# Antibody side chains at the surface of a DUF3006 family protein

The target is a DUF3006 family protein from Clostridia: MKIVVGEVMENVIVCESDRETLRLPRELFPRRVFPGDAADYEDGKVTMWDEEQQVEEEQVAMLFKMLM

The starting antibody Fv, numbered sequentially along each chain, is: VH: EVKLVESGGGLVKPGGSLKLSCAASGFPVALSRMSWVRQTADKRLEWVASIKLGGYQYYSGSVKGRFTISRDIARNILYLQMSSLRSEDTAMYYCARMDSKTKALDHWGQGTLVTVSS VL: DVVVTQTPLSLPVSLGDQASISCRSSEVHVKGNEDIFIEWYLQKPGQSPKLLIYKASNRFPGVPDRFSGSGSGTDFTLKISRVEAEDLGVYYCFDSTRLPFKFGGGTKLEIK

Here is the predicted structure of the unmutated complex.
């Protein structure tokens, strides 16, 4: 499932999904992680989206707003 | 071509407020991580604040609670609202863009000078 | 917070010399094959900083090949194989691995 990083703490990363807030171990994440970063959370593993994936998603969202 | 032009610097007394602008062209600010970086008279550089996709904001400890980074997507302008200014905030303020591939500040403006008189 | 230390603070050279600038970042902690987010910037007199090196060792497009970055762990180096007049100015390393981001104190490259 998709998650978005909300708060980066010493041992915990607070994340948001479309359903709930998750508190995940810091060690599941790379050293470079910031609030607003997107990732996939599956089978207890975190896979960070790269900046290009996030840009593509925002471009689609901006286009959708124009069509409304 | 990418261009960044800062404005809004000036002389302000301690405790005062000032709003800096960075007019961007050649790319949409909404799709980039944008930063403010300041340079004090001793030539030291300090990261001040950043804003990224989705409007997420980050601040250095020295400015958190006093400064607000924001943007106007329609006009393609980055802002820095500065409040409760102190003499140690005196600096040249640059806006800069982080490139999505290199993750580095690949374009900088010319800077705008903020002077906070003691 | 991370502490980023540059040495030397001033580096007098003759044109054509090799120059070497050191950067130490106190909190670099790399997992596996993660990228290293150490950058080098040059600020020439009267100009804004310009990107030279990203991810520790990659030259930004248009940067001459006499510039090279290297390092691992906490210790990083910028080398200039043959200093030219256009290389003079202040060099900054920058650690963007974790918030808050930190610049080194700068190294002024100047003529003897």
């Amino acid at each position: 499932m998709k998650i978005v990083v909300g708060e980066v703490m010493e041992n915990v990363i607070v994340c948001e999904s479309d359903r709930e807030t998750l508190r995940l171990p810091r060690e599941l994440f790379p050293r470079r992680v910031f609030p607003g970063d997107a990732a996939d959370y599956e089978d207890g593993k975190v896979t960070m989206w790269d900046e290009e994936q996030q840009v593509e998603e925002e471009q689609v969202a901006m286009l959708f707003k124009m069509l409304m | 071509e990418v261009k960044l032009v800062e404005s809004g610097g000036g002389l302000v007394k301690p405790g005062g407020s000032l709003k800096l602008s960075c007019a961007a062209s050649g790319f949409p600010v909404a799709l980039s991580r944008m930063s403010w970086v300041r340079q004090t008279a001793d030539k030291r550089l300090e990261w001040v604040a950043s804003i990224k996709l989705g409007g997420y904001q980050y601040y250095s400890g020295s400015v958190k609670g006093r400064f607000t980074i924001s943007r106007d997507i329609a006009r393609n302008i980055l802002y820095l609202q500065m409040s409760s200014l102190r003499s140690e905030d005196t600096a040249m303020y640059y806006c800069a863009r982080m490139d999505s591939k290199t993750k580095a500040l690949d374009h900088w403006g010319q800077g705008t000078l903020v002077t906070v008189s003691s | 917070d991370v502490v980023v230390t540059q040495t030397p603070l001033s580096l007098p050279v003759s044109l054509g010399d090799q120059a070497s600038i050191s950067c130490r970042s106190s909190e670099v902690h790399v997992k596996g094959n993660e990228d290293i987010f150490i950058e080098w910037y040059l600020q020439k007199p009267g100009q804004s900083p310009k990107l030279l090196i990203y991810k520790a060792s990659n030259r930004f497009p248009g940067v001459p090949d006499r510039f090279s970055g290297s390092g691992s762990g906490t210790d990083f180096t910028l080398k200039i194989s043959r200093v030219e007049a256009e290389d003079l100015g202040v060099y900054y390393c920058f650690d963007s691995t974790r918030l808050p981001f930190k610049f080194g104190g700068g190294t002024k490259l100047e003529i003897k």

All structures and outcomes here are computed predictions, and none has been checked by experiment.

## CDR-L1 and CDR-H3

The first variant, light-chain F37D in CDR-L1, underperforms the starting design in silico. F37 lies against target R32, whereas the aspartate variant has no reliable pose. Aspartate could pair with arginine in principle, but a broad ring seems more useful here than a short acid. The starting design remains the baseline.

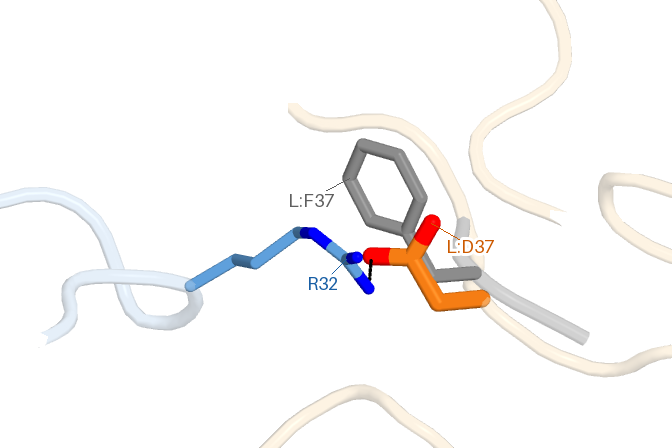
Light-chain F37D is shown beside target R32, with the old side chain gray, the new one orange and the target blue. The close-ups each come from a single predicted structure, whose polar contacts are dashed; the text goes by what most predictions agree on, which may be fewer bonds.

Heavy-chain S100D, in CDR-H3, leaves predicted binding essentially unchanged. The serine touches target E51, while the aspartate makes no lasting contact. Heavy-chain K103 and K64 gain salt bridges to target E51 and E7, but some packing on the target's helix disappears. These shifts may cancel, and S100 stays.

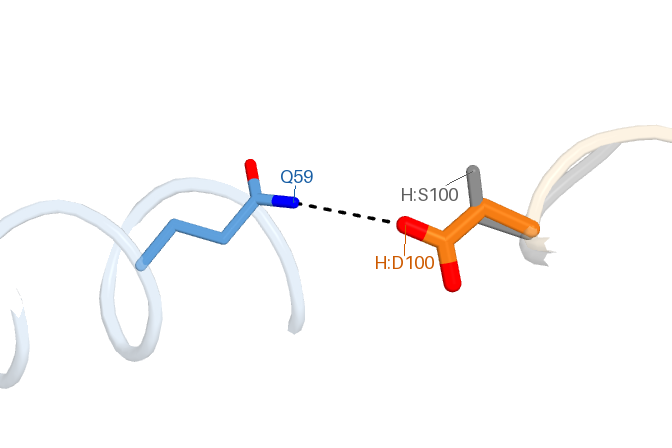
Heavy-chain S100D is shown with target Q59, with the old binder laid onto the new pose.

## CDR-L3 and its surroundings

Light-chain F37W and R98Y, the latter in CDR-L3, together are predicted to boost binding. Tryptophan keeps the contact with target R32 and offers a wider ring. Light-chain R98 sits near two like charges, target R26 and R31; tyrosine removes that likely repulsion and rests against R31. Either replacement could be responsible, and both enter the baseline.

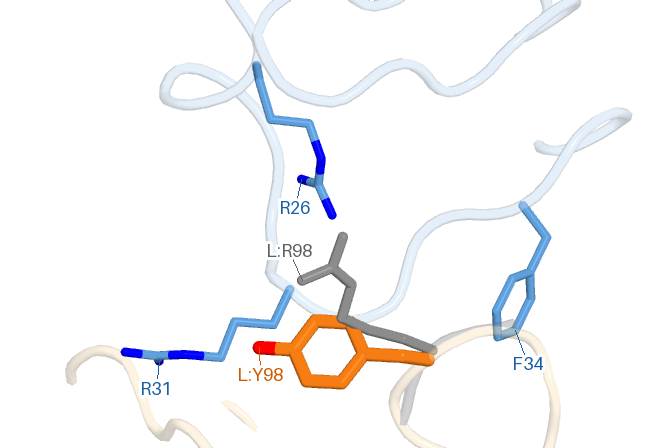
Light-chain R98Y is shown with target R26, R31 and F34.

The variant with light-chain T97I and Y98W is inferior by the score. Isoleucine retains threonine's contact with target R31, but tryptophan leaves that arginine for target V8, V33 and F34. The new hydrophobic contacts may not repay the loss of a ring against R31. Neither replacement is kept.

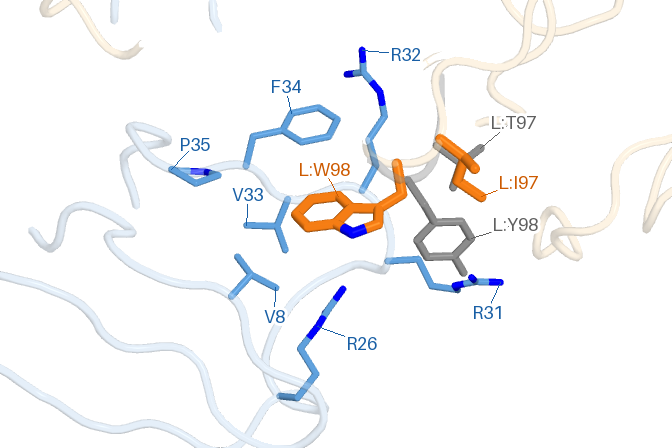
Light-chain Y98W and T97I are shown with target V8, R26 and R31 through P35.

For heavy-chain L31Q (CDR-H1) and Y58E (CDR-H2) with light-chain S96N, the predicted effect is negative. The leucine touches target E58, Q59 and M62, while glutamine reaches only V55. Glutamate still meets target P35 but loses the tyrosine's packing on F34 and its hydrogen bond to the P35 backbone. Asparagine adds a hydrogen bond to target R32, apparently too little to compensate, so the baseline stands.

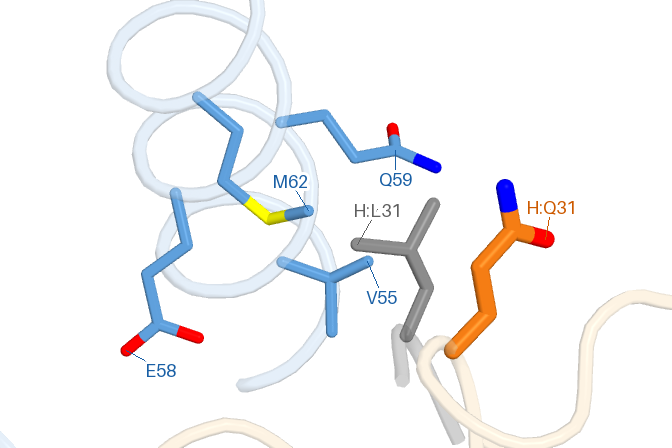
Heavy-chain L31Q is shown with target V55, E58, Q59 and M62.

Combining light-chain S96V and Y98H is predicted to diminish binding. Valine preserves the backbone hydrogen bond to target R32, and histidine still touches target R31, though with a smaller ring. Farther away, several contacts shift and heavy-chain R33 loses its salt bridge to target D37, which may contribute. The pair is dropped.

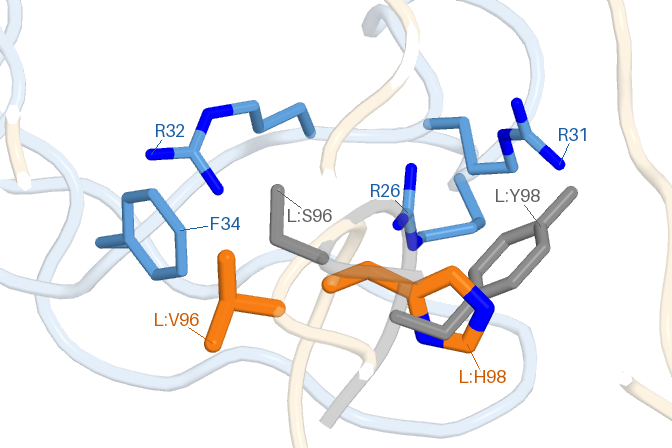
Light-chain Y98H and S96V are shown with target R26, R31, R32 and F34.

With light-chain H29E (CDR-L1) and T97Q, the design underperforms in silico. Glutamate, like histidine, only grazes target R31, so the opposite charge yields no salt bridge. Glutamine gives up threonine's packing on R31 and just brushes target R32 and F34, while light-chain E34 loses contact with target P30. A looser fit along this loop is a plausible cause, and the baseline is unchanged.

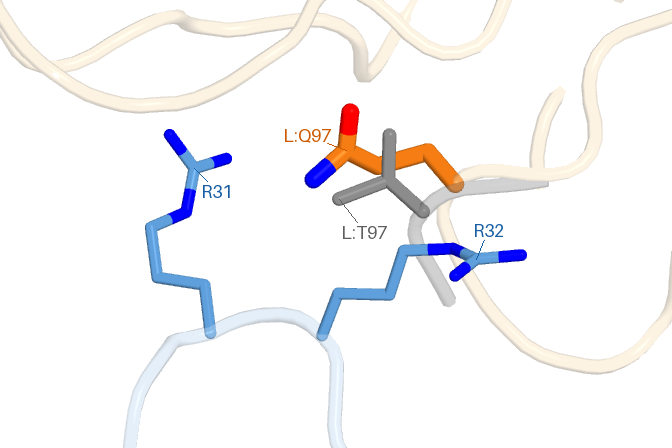
Light-chain T97Q is shown with target R31 and R32.

## The target's helix and its P30–G36 loop

Heavy-chain L31Y with light-chain L99E is far inferior by the score. The leucines contact the target's helix and target F34, respectively, and the variant has no dependable pose. Tyrosine might crowd the helix, or glutamate might place a charge against a nonpolar ring, but the two cannot be separated. Both leucines stay.

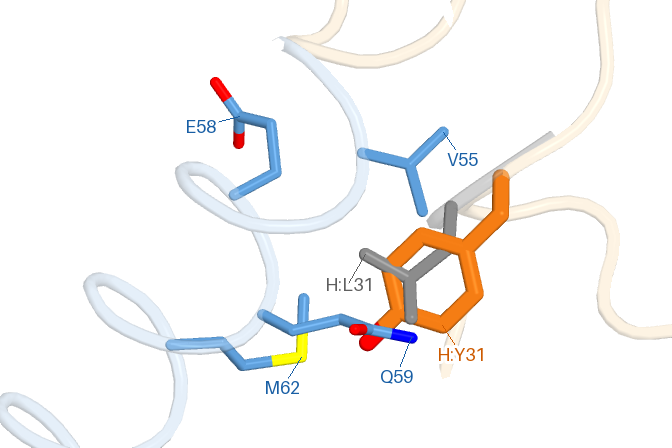
Heavy-chain L31Y is shown with target V55, E58, Q59 and M62.

The predicted effect of light-chain E34W (CDR-L1) and Y98K is strongly negative. E34 packs against target P30 and hydrogen-bonds to the R31 backbone, whereas tryptophan finds no stable contact. Lysine only skims target R31 and F34, and returns a positive charge to an arginine-rich neighbourhood. Both changes plausibly hurt, and neither is retained.

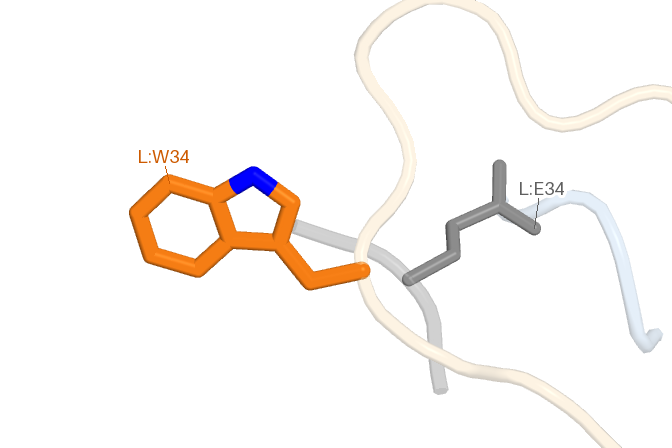
Light-chain E34W is shown with the old binder laid onto the new pose and no target residue near enough to draw.

Heavy-chain Y56K (CDR-H2) plus light-chain E34Q is predicted to diminish binding. Tyrosine covers target P35 and G36, while lysine touches only P35. Glutamine keeps glutamate's contacts and adds packing on target R31, but lacks a charge to complement it. Lost ring surface or lost charge could explain the result; the baseline holds.

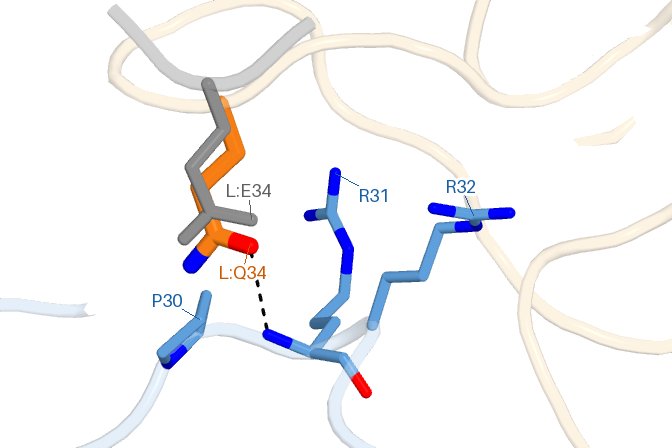
Light-chain E34Q is shown with target P30, R31 and R32.

A variant carrying heavy-chain Y56F and light-chain W37H underperforms by a wide margin in silico. Phenylalanine keeps target P35 and G36 and adds V4, and histidine still meets target R32. These local contacts do not explain so large a drop, although the smaller ring at light-chain 37 and the loss of the salt bridge from heavy-chain R33 to target D37 may matter. Both replacements are discarded.

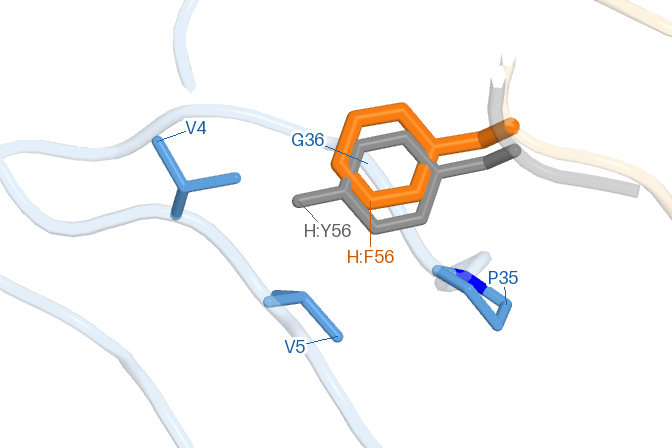
Heavy-chain Y56F is shown with target V4, V5, P35 and G36.

## CDR-H2 and the loops around target R31–D37

Heavy-chain K52R, in CDR-H2, is superior by the score. Arginine preserves lysine's salt bridge to target D37 and also lies against target G36, although heavy-chain L53 loses contact with target V55. The broad, flat guanidinium group probably fits this spot better than lysine's compact tip. R52 joins the baseline.

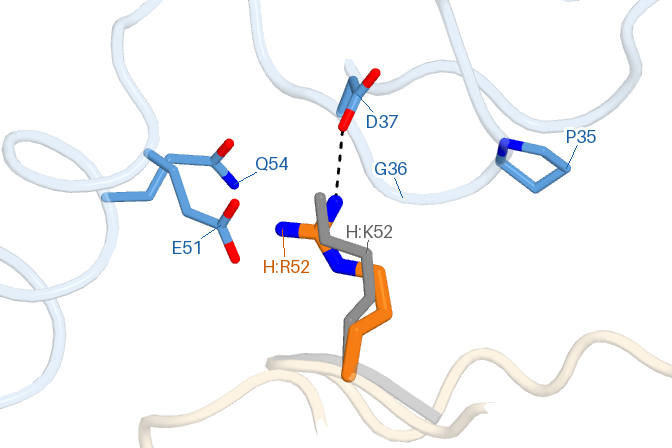
Heavy-chain K52R is shown with target P35, G36, D37, E51 and Q54.

Reversing that replacement with heavy-chain R52K, alongside light-chain E34D, has a negative predicted effect. Lysine keeps the bridge to target D37 but loses G36. In the current baseline, light-chain E34 packs on target R31 and forms a salt bridge with it; aspartate keeps the backbone hydrogen bonds but loses both of those contacts, probably because it is shorter. The reversal alone could account for the decline, and R52 and E34 remain.

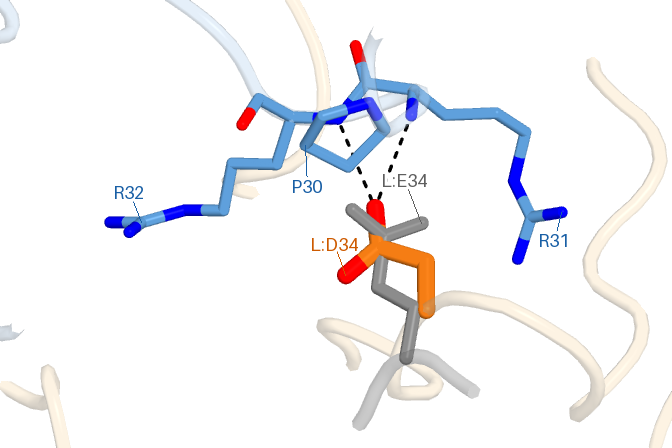
Light-chain E34D is shown with target P30, R31 and R32.

Heavy-chain L53F (CDR-H2) and M98E (CDR-H3), together with light-chain H29Y, outperform the baseline in silico. Leucine touches target Q54 and E58, while phenylalanine spreads across E51, Q54 and V55. Glutamate turns methionine's glancing contact with target R32 into a salt bridge, despite lying near the like-charged target E51. Tyrosine settles against target R31, which histidine only grazes. All three are carried forward, with no way to apportion credit.

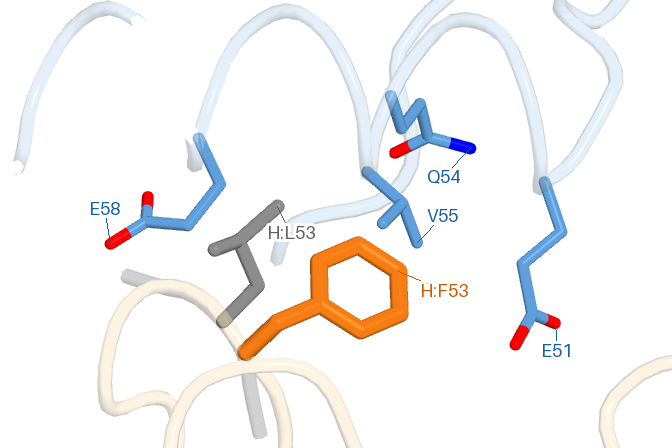
Heavy-chain L53F is shown with target E51, Q54, V55 and E58.

Light-chain F101Y, in CDR-L3, is predicted to diminish binding sharply. Either ring contacts target F34, but the variant loses the salt bridge from heavy-chain R33 to target D37 and the hydrogen bond from heavy-chain Y58 to the target P35 backbone. Heavy-chain R52 also shifts its backbone hydrogen bond from target G36 to P35. The added hydroxyl may be hard to accommodate and so disturb its neighbours. F101 stays.

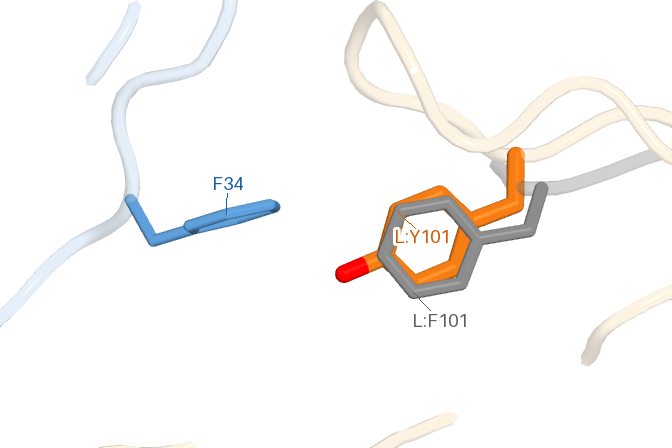
Light-chain F101Y is shown with target F34.

## The whole interface

The best design carries heavy-chain K52R, L53F and M98E with light-chain H29Y, F37W and R98Y. It is far superior to the start by the score, and its interface is predicted with confidence.

Its sequence is: VH: EVKLVESGGGLVKPGGSLKLSCAASGFPVALSRMSWVRQTADKRLEWVASIRFGGYQYYSGSVKGRFTISRDIARNILYLQMSSLRSEDTAMYYCAREDSKTKALDHWGQGTLVTVSS VL: DVVVTQTPLSLPVSLGDQASISCRSSEVYVKGNEDIWIEWYLQKPGQSPKLLIYKASNRFPGVPDRFSGSGSGTDFTLKISRVEAEDLGVYYCFDSTYLPFKFGGGTKLEIK

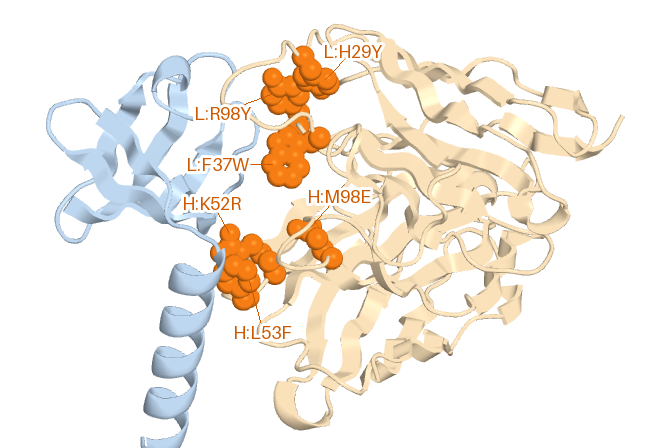
The final complex is shown with the target pale blue, the binder pale orange and side chains that differ from the start as orange spheres.

## What this target wants from a binder

Around target R31 and R32, the predictions favor large aromatic rings combined with acids long enough to reach. Light-chain Y29 and Y98 lie against R31, and light-chain W37 against R32. Light-chain E34 and heavy-chain E98 supply the respective salt bridges, with light-chain S96 and T97 completing the fit.

At target F34 through G36, they favor nonpolar and aromatic surface from light-chain L99 and F101 and heavy-chain Y56 and Y58. Target D37 takes positive partners, heavy-chain R33 and R52, and arginine is preferred to lysine at the latter position. Along the target's helical face, hydrophobic heavy-chain A30, L31 and F53 provide packing, while heavy-chain R33 and K103 pair with target E51.

The clearest things to avoid are aspartate at light-chain 37 and tyrosine at light-chain 101, each unfavorable on its own. With less certainty, because the replacements come in combinations, the predictions also disfavor a positive charge at light-chain 98, tryptophan at light-chain 34 or 98, histidine in place of the larger light-chain rings, and polar or charged substitutes for the leucines and tyrosines that pack against the target.